Reading a nanobody interface with a cupin domain-containing protein

The target is a cupin domain-containing protein, with this sequence: MHITDCRQGRYGRVMDGSLLAEVLHPERAGMPAFGCSIARAIVREGEATLPHRLRKSAEVYYILAGAGIMHLGSASAAVRADMLVYIPPGTVQWIENTGTGDLVFLCIVDPSWQPADEELIG

The binder is a 126-residue nanobody that starts as: EVQLLESGGGEVQPGGSLRLSCAASGFTISSYAMSWYRQAPGKQREWVSTIILQGLTVYAESVKGRFTISRDNAKNTLYLQMSSLRAEDTAVYYCAALKFRNGRSRVDDEANYDYWGQGTLVTVKP

In silico complex, binder last:
Amino acid sequence: MHITDCRQGRYGRVMDGSLLAEVLHPERAGMPAFGCSIARAIVREGEATLPHRLRKSAEVYYILAGAGIMHLGSASAAVRADMLVYIPPGTVQWIENTGTGDLVFLCIVDPSWQPADEELIG
Amino acid sequence: EVQLLESGGGEVQPGGSLRLSCAASGFTISSYAMSWYRQAPGKQREWVSTIILQGLTVYAESVKGRFTISRDNAKNTLYLQMSSLRAEDTAVYYCAALKFRNGRSRVDDEANYDYWGQGTLVTVKP
């Protein structure tokens, strides 16, 4: 049985500006076999992530709490808790917290996230 | 030869201000995430602030609103403007550089950093 309390993850401030914990990745020791990876991200009030893209993997954000504006390429839309955002491979993405309190979301990456697949835009 | 050389430390009264500088040589700071860390006597070194490639700034909660990180790419110099200083800000302050990699590289993990300065002491009198 594999159960994780994702609020107790190992959060760190990462280079895209968010606080992030990787909560499931099939290539980490002791993890179950799975095709994707999951991270839980926090963007503090008044902050945003830097623009970035995944070259090969698709990504889904599932918003757990808060409100913000999601940017995909030149398009943008408001997001709030219980909304899901599909991010196609190769799409420049960034999200900003426009609400009060933390913007919290899952990042589901398929195939699982790889360092060489991600590119910060700049 | 890479060097980071901090300066600007000293004694200050509570509520006072100081500006720290970190002159870099042997590499171009605009290609790195540049950070300040600090270590109070008897404590672990802790992350204070980072300025990232596109000018994004992030701060530890204990200093947010009081400290401002900045850099001058032409002078290859990182700065930390500290204001509203408190006794708990007393520490040796270190400049550090983290080479650009990907968006999930942790900036608040000192083990990730490629270069470190020797530190400058800031003392906030009780």
């Amino acid at each position: 049985m594999h159960i994780t309390d994702c609020r107790q993850g190992r959060y760190g401030r990462v280079m895209d500006g968010s606080l992030l914990a990787e909560v499931l990745h099939p290539e980490r020791a002791g993890m179950p076999a799975f095709g994707c990876s999951i991270a839980r991200a926090i963007v503090r009030e008044g902050e945003a992530t830097l623009p970035h893209r995944l070259r090969k993997s698709a990504e889904v954000y599932y918003i757990l709490a808060g409100a913000g504006i999601m940017h995909l390429g030149s398009a943008s839309a408001a997001v709030r808790a219980d909304m899901l955002v599909y991010i196609p491979p190769g799409t420049v993405q960034w999200i900003e917290n426009t609400g009060t309190g933390d913007l919290v979301f899952l990042c589901i990456v398929d195939p699982s996230w790889q360092p060489a697949d991600e590119e910060l835009i700049g | 030869e890479v060097q980071l050389l901090e300066s600007g430390g000293g004694e200050v009264q509570p509520g006072g201000s100081l500006r720290l500088s970190c002159a870099a040589s042997g590499f171009t700071i605009s290609s790195y995430a540049m950070s300040w860390y600090r270590q109070a006597p008897g404590k672990q070194r802790e992350w204070v602030s980072t300025i990232i490639l596109q000018g994004l700034t992030v701060y530890a909660e204990s200093v947010k609103g009081r400290f401002t990180i900045s850099r001058d790419n032409a002078k290859n110099t990182l700065y930390l403007q500290m204001s509203s200083l408190r006794a708990e800000d007393t520490a040796v302050y270190y400049c550090a550089a983290l080479k650009f990699r990907n968006g999930r590289s942790r900036v608040d993990d000192e083990a990730n950093y490629d270069y470190w300065g020797q530190g400058t002491l800031v003392t906030v009198k009780p």

Numbering runs sequentially along each chain and follows no antibody scheme. The site on the target includes strand residues Gly12 to Val14, His52, Glu59 and Glu118 to Leu120, and loop residues Met15, Asp16, Leu50 and Trp113. The binder's CDR3 loop pairs its backbone with target Arg13, Met15 and Asp16, while CDR2 rests near target Leu50.

All structures and binding outcomes here come from a computational model of the interface, and none is measured. Each trial ranks a variant against the reference, the best design so far.

What is the binding consequence of N102W+R106W?

Result: Greatly reduced binding is predicted. In the reference, binder Asn102 touches target Trp113, and binder Arg106 lies against target Gly12. With tryptophan at both CDR3 positions, the model cannot place the binder reliably, so there are no new contacts to explain the loss. The starting design remains the reference.

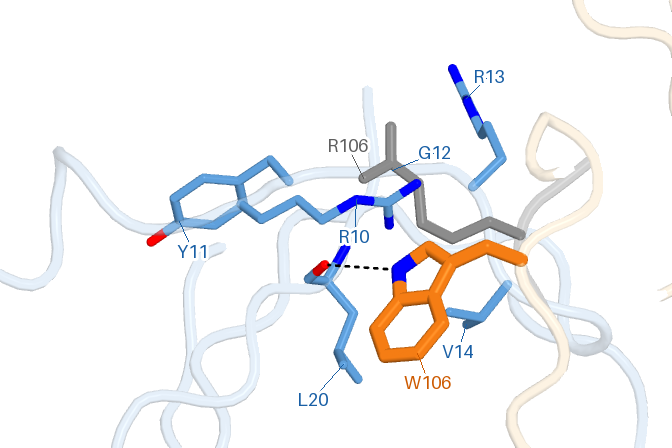
R106W near target Arg10, Gly12 and Leu20, with the old side chain gray, the new one orange and target residues blue. Dashes in these pictures mark polar contacts in a single prediction; the text goes by what most predictions agree on, which may be fewer bonds.

Does I52L+G103A affect how the binder binds the target?

Result: It seems to, as predicted binding improves. In CDR2, Leu52 keeps contact with target Met15 but leaves Leu50. In CDR3, Ala103 preserves glycine's backbone hydrogen bonds and now nestles against target Asp16, His52 and Leu120. Binder Arg104 also gains a salt bridge to target Glu59. The added methyl plausibly fills a small gap, though neither change is tested alone. Both are carried forward.

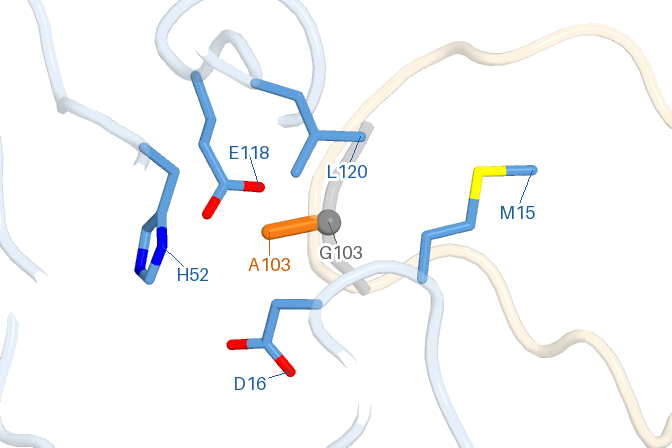
G103A among target Met15, Asp16, His52, Glu118 and Leu120.

Would D108W count as an affinity-maturing change?

Result: No, it sharply erodes predicted affinity. Binder Asp108, in CDR3, touches target Gly12 and Arg13 and hydrogen bonds to the Arg13 backbone. Tryptophan keeps only the Gly12 contact, and binder Trp47, Leu56 and Asn102 lose contacts too. A short polar side chain seems to suit this strand edge better than a bulky ring. The change is dropped.

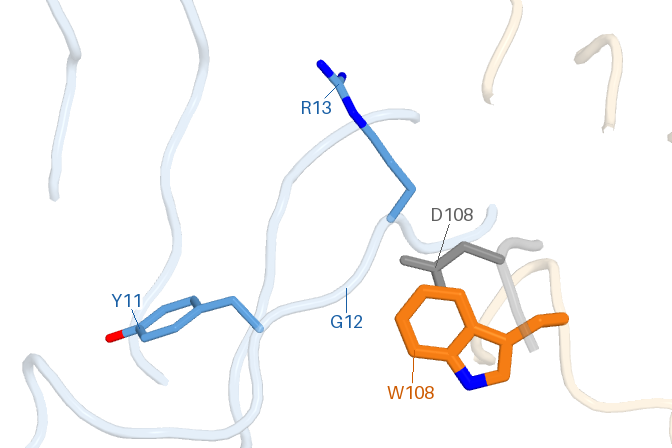
D108W beside target Tyr11, Gly12 and Arg13.

Does K99W+D108L damage the interface?

Result: Yes, modelled binding suffers badly. Binder Lys99, in CDR3, only grazes target Met15, and tryptophan finds no lasting partner. Binder Leu108 touches target Arg13, but its hydrocarbon side chain cannot replace aspartate's hydrogen bond, which may account for part of the loss. The reference stands.

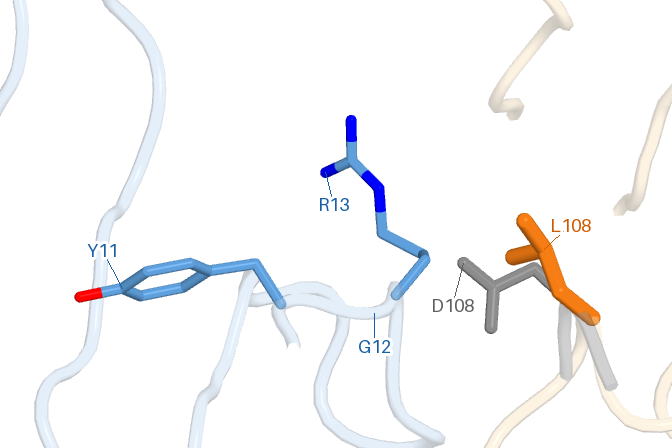
D108L beside target Tyr11, Gly12 and Arg13.

After K99W alone, how well does the binder bind?

Result: Less well than before, the model predicts. Old and new side chains both merely brush target Met15, so the contacts do not explain the decline. It is milder than with K99W+D108L, suggesting that D108L carries its own cost. Lys99 stays in the binder.

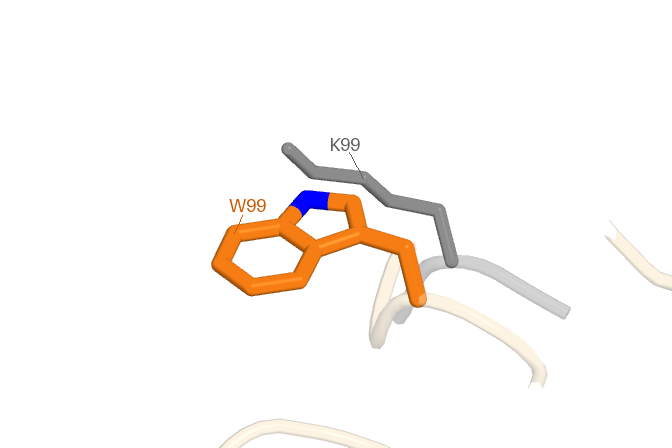
K99W, with no target residue close enough to draw.

What is the binding outcome of V58Y+A103H+D108W?

Result: A predicted reduction. Tyr58 in CDR2 meets target Arg13 as valine does. Binder His103 reaches target Trp113 and adds a hydrogen bond to Glu118 but leaves Leu120, while binder Trp108 pairs backbones with target Arg13. The salt bridge from binder Arg104 to target Glu59 disappears. The loss is smaller than with D108W alone, so the other changes may partly compensate, but none is kept.

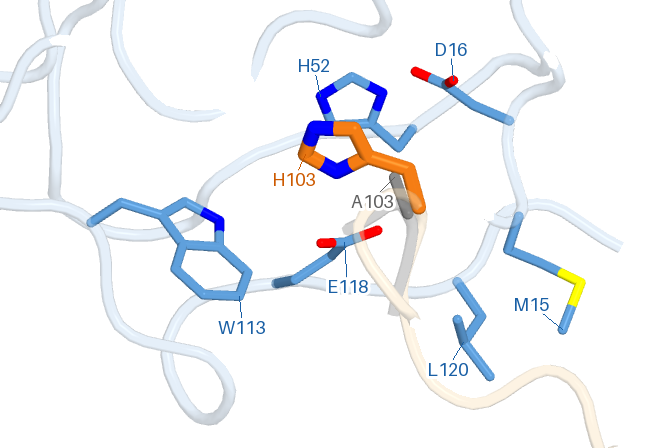
A103H among target Asp16, His52, Trp113 and Glu118.

What does A33N+A103F+R104I do to binding?

Result: Predicted binding falls steeply. Position 33 in CDR1 hardly reaches target Met15 either way. Binder Phe103 touches several neighbors but loses the backbone hydrogen bond to target Asp16, and binder Ile104 gives up target Leu20 and the Glu59 salt bridge. Crowding and the missing charge could both contribute. The reference is unchanged.

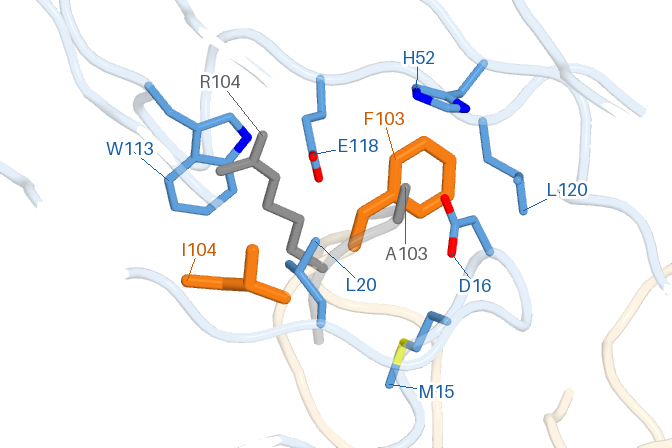
A103F+R104I near target Asp16, Leu20, His52 and Trp113.

Does R104L affect how the binder holds the target?

Result: It seems to, as computed binding weakens greatly. Like arginine, leucine lies against target Leu20 and Trp113, but it cannot form the salt bridge to Glu59. Binder Ala103 also loses its packing against target Asp16. This isolated change suggests that hydrophobic contact is not enough here, and that arginine's long, charged side chain matters. Arginine stays.

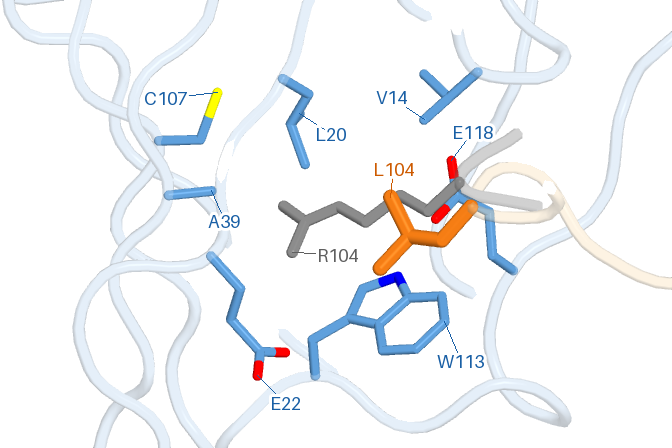
R104L near target Val14, Leu20, Trp113 and Glu118.

Would N102H+S105V+R106W mature affinity?

Result: No, it erodes predicted affinity. In CDR3, His102 adds contact with target Pro115, Val105 keeps serine's hold on target Met15, and Trp106 spreads onto target Val14 and Leu20. However, binder Ala103 loses its backbone bond to target Asp16, and binder Arg104 its bridge to target Glu59. The extra surface apparently fails to repay those polar losses, and the variant is set aside.

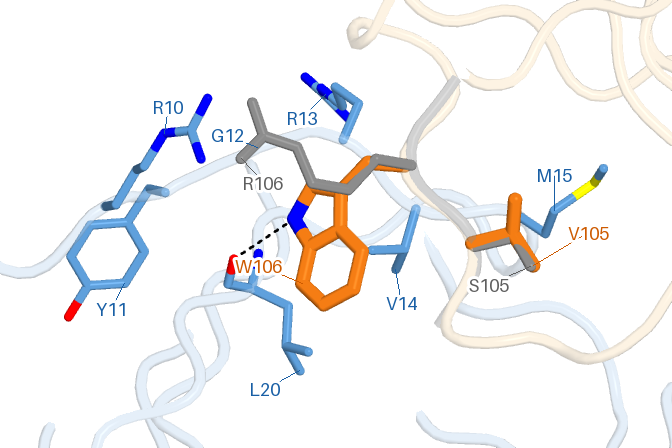
S105V+R106W beside target Gly12, Val14, Met15 and Leu20.

Is the interface harmed by L53V+V107E?

Result: Yes, binding is expected to suffer severely. In the reference, Leu53 of CDR2 touches target Leu120, while Val107 of CDR3 pairs backbones with target Arg13 and leans on Met15. The variant has no dependable modelled position. A carboxylate beside that methionine may be costly, but the two changes cannot be separated. Neither is kept.

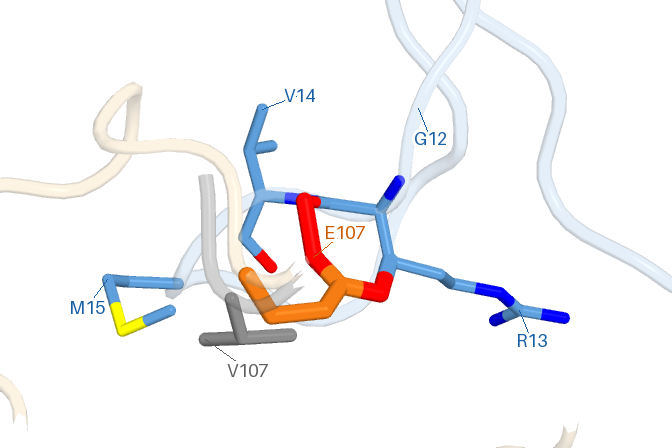
V107E beside target Arg13, Val14 and Met15.

After L56K, how well does the binder bind?

Result: Better than before, by prediction. Leu56 in CDR2 touches only target Leu50. Lysine keeps that contact, adds target Gly17 and hydrogen bonds to the backbone of target Ala48, while binder Leu52 picks up target Leu50. Lysine's carbon chain can apparently do leucine's job while its amine reaches a polar partner. This variant becomes the reference.

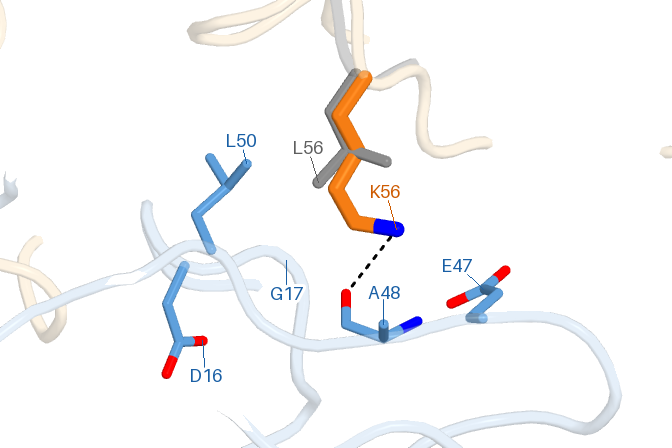
L56K near target Gly17, Ala48 and Leu50.

What is the binding outcome of L98I+F100V+R104K?

Result: A reduction in modelled binding. In CDR3, Ile98 and Val100 still touch target Met15, and the valine also reaches Leu120. Binder Lys104 stays against target Leu20 and Trp113 but forms salt bridges to Asp16 and Glu118 in place of Glu59. Positive charge alone may not reproduce arginine's fit, although the other changes could be responsible. The reference holds.

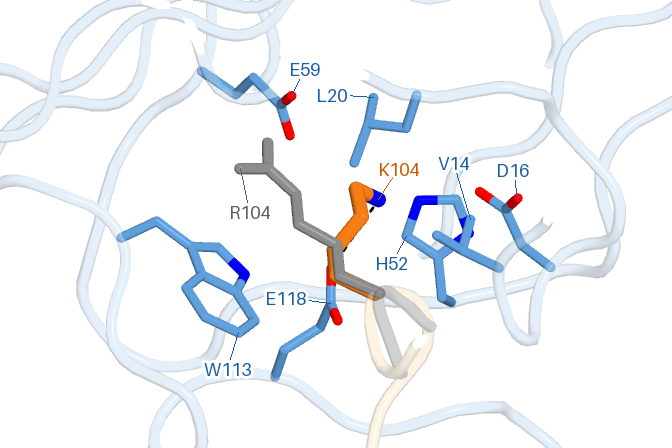
R104K among target Asp16, His52, Glu59, Trp113 and Glu118.

What follows for binding from A103E+R104E+D108E?

Result: Greatly reduced binding is predicted. In the reference, these CDR3 residues bond to the target backbone at Arg13, Met15, Asp16 and Glu118. The variant yields no trustworthy arrangement to compare. Repulsion is a reasonable guess, since binder positions 103 and 104 face the target's acidic Asp16, Glu59 and Glu118. All three changes are dropped.

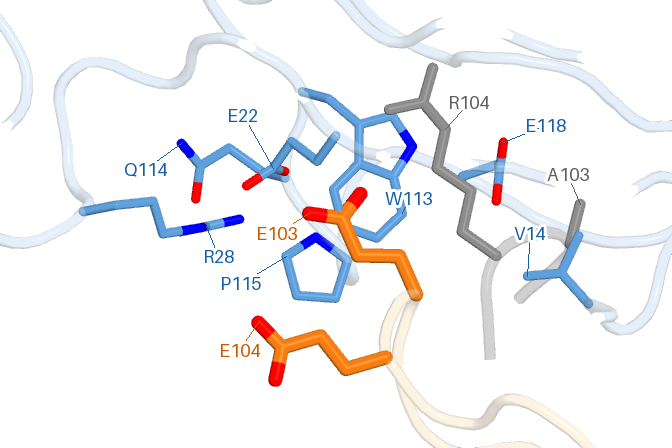
A103E+R104E laid onto the reference pose, near target Glu22, Trp113 and Glu118.

Does Q54R+L98Y+N102D make a difference to binding?

Result: It seems to, as predicted binding improves. Arg54 in CDR2 extends glutamine's contact with target Leu50 to Pro51, and binder Tyr98 stays on target Met15. Binder Asp102 shifts from target Trp113 to Pro115, remaining near Glu118 despite their like charges. Binder Arg101 gains a backbone hydrogen bond with target Leu120, which binder Phe100 now touches, while some CDR2 contacts lapse. CDR3 may be better seated, but no single change can take the credit. All three enter the reference.

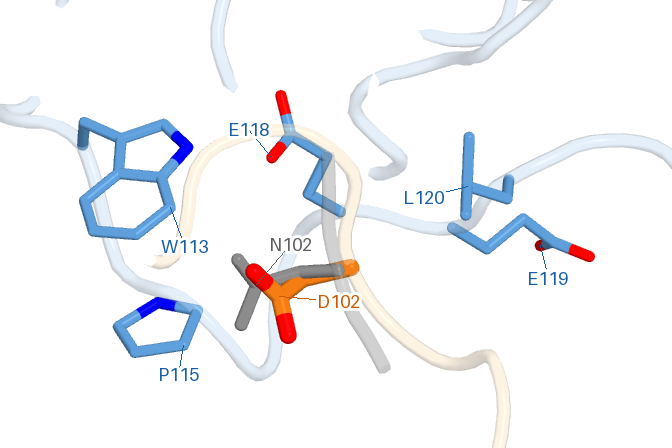
N102D near target Trp113, Pro115, Glu118 and Leu120.

Would K56R+R106E be considered affinity-maturing?

Result: No, computed affinity drops sharply. Binder Arg56 gains a salt bridge to target Glu47, but leaves Leu50 and approaches the positively charged Arg13. Binder Glu106 touches target Gly12 without arginine's hydrogen bond to the target Arg10 backbone. Binder Arg104 also loses a salt bridge to target Glu118. These costs plausibly outweigh the new ion pair, and the reference stays.

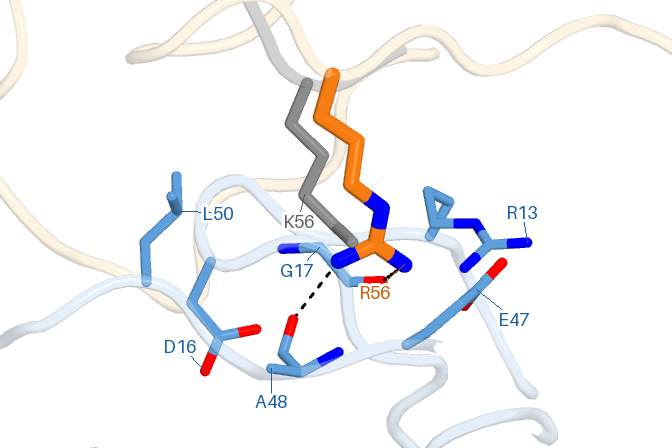
K56R near target Arg13, Gly17, Glu47 and Leu50.

Does R101H+D102K+V107K damage the interface?

Result: Yes, predicted binding suffers heavily. In the reference, binder Arg101 bonds to target Leu120, binder Asp102 touches target Pro115, and binder Val107 lies across target Arg13, Val14 and Met15. The model finds no convincing placement for the variant. As with V107E, a charge at binder position 107 is a suspect, though again it is not tested alone. Nothing is carried forward.

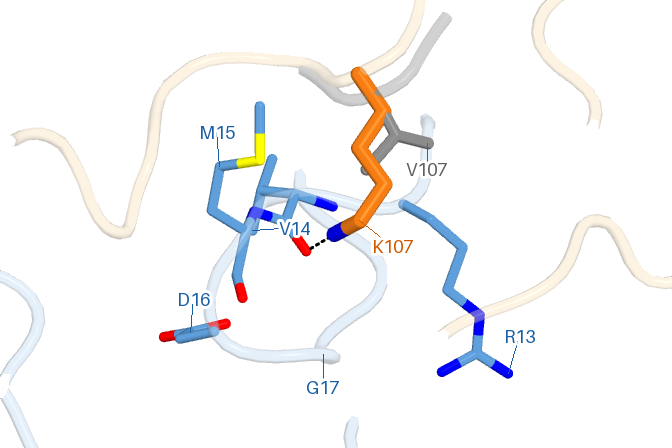
V107K beside target Arg13, Val14 and Met15.

After L52R+D102E, how well does the binder bind?

Result: Far less well, according to the model. Binder Arg52 keeps leucine's contact with target Met15 and adds hydrogen bonds to the Met15 and Asp16 backbone. Binder Glu102 retains target Pro115 but leaves Glu118. Meanwhile binder Arg54 comes off target Leu50 and Pro51, and binder Ala103 off target Leu120, so the longer side chains may displace their neighbors. The reference is retained.

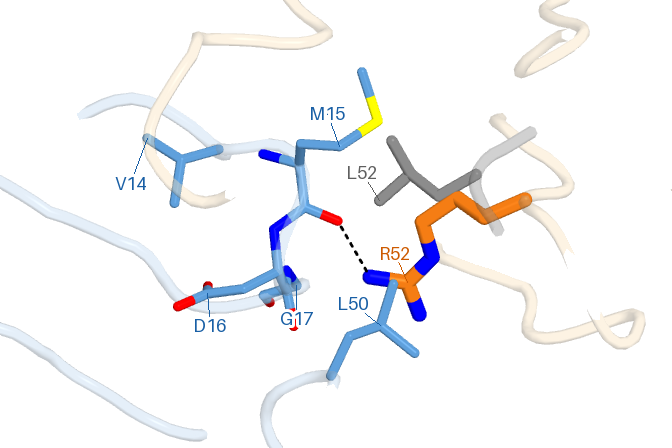
L52R near target Met15, Asp16 and Leu50.

The best design of the series carries I52L+Q54R+L56K+L98Y+N102D+G103A. It has a confidently modelled interface and is predicted to bind far better than the start. Its sequence is: EVQLLESGGGEVQPGGSLRLSCAASGFTISSYAMSWYRQAPGKQREWVSTILLRGKTVYAESVKGRFTISRDNAKNTLYLQMSSLRAEDTAVYYCAAYKFRDARSRVDDEANYDYWGQGTLVTVKP

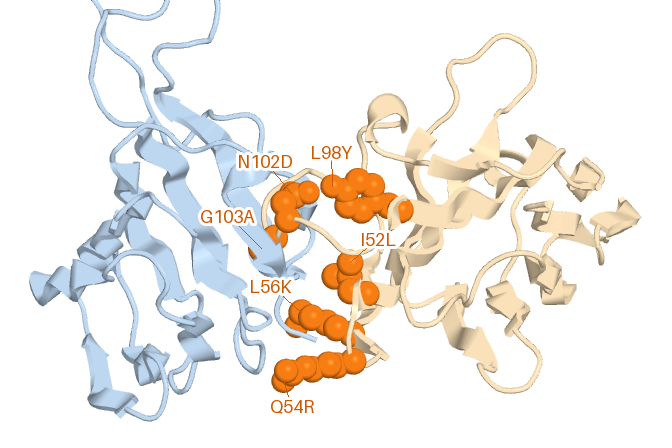
The whole final complex, with the target pale blue, the binder pale orange and side chains that differ from the start as orange spheres.

So what does this target want? The predictions favor a CDR3 whose backbone pairs with target Arg13, Met15, Asp16 and Leu120, through binder positions 101, 103, 105 and 107. Along that loop they favor a small alanine at 103, an arginine at 104 that lies on target Leu20 and Trp113 while reaching Glu59 and Glu118, and a compact, nonpolar valine at 107. Binder Lys99 and Asp108 also outrank the replacements tried, though neither is a main contact in the final model. Around this core, the favored design sets binder Leu52 and Tyr98 against target Met15, and binder Arg54 and Lys56 against target Leu50, with the lysine also bonding to the target backbone.

The predictions most directly disfavor leucine at binder position 104 and tryptophan at 99 or 108. Combined changes also argue, less certainly, against acids at 103 and 104, either charge at 107, and larger side chains that win new contacts at the expense of their neighbors' hydrogen bonds and salt bridges.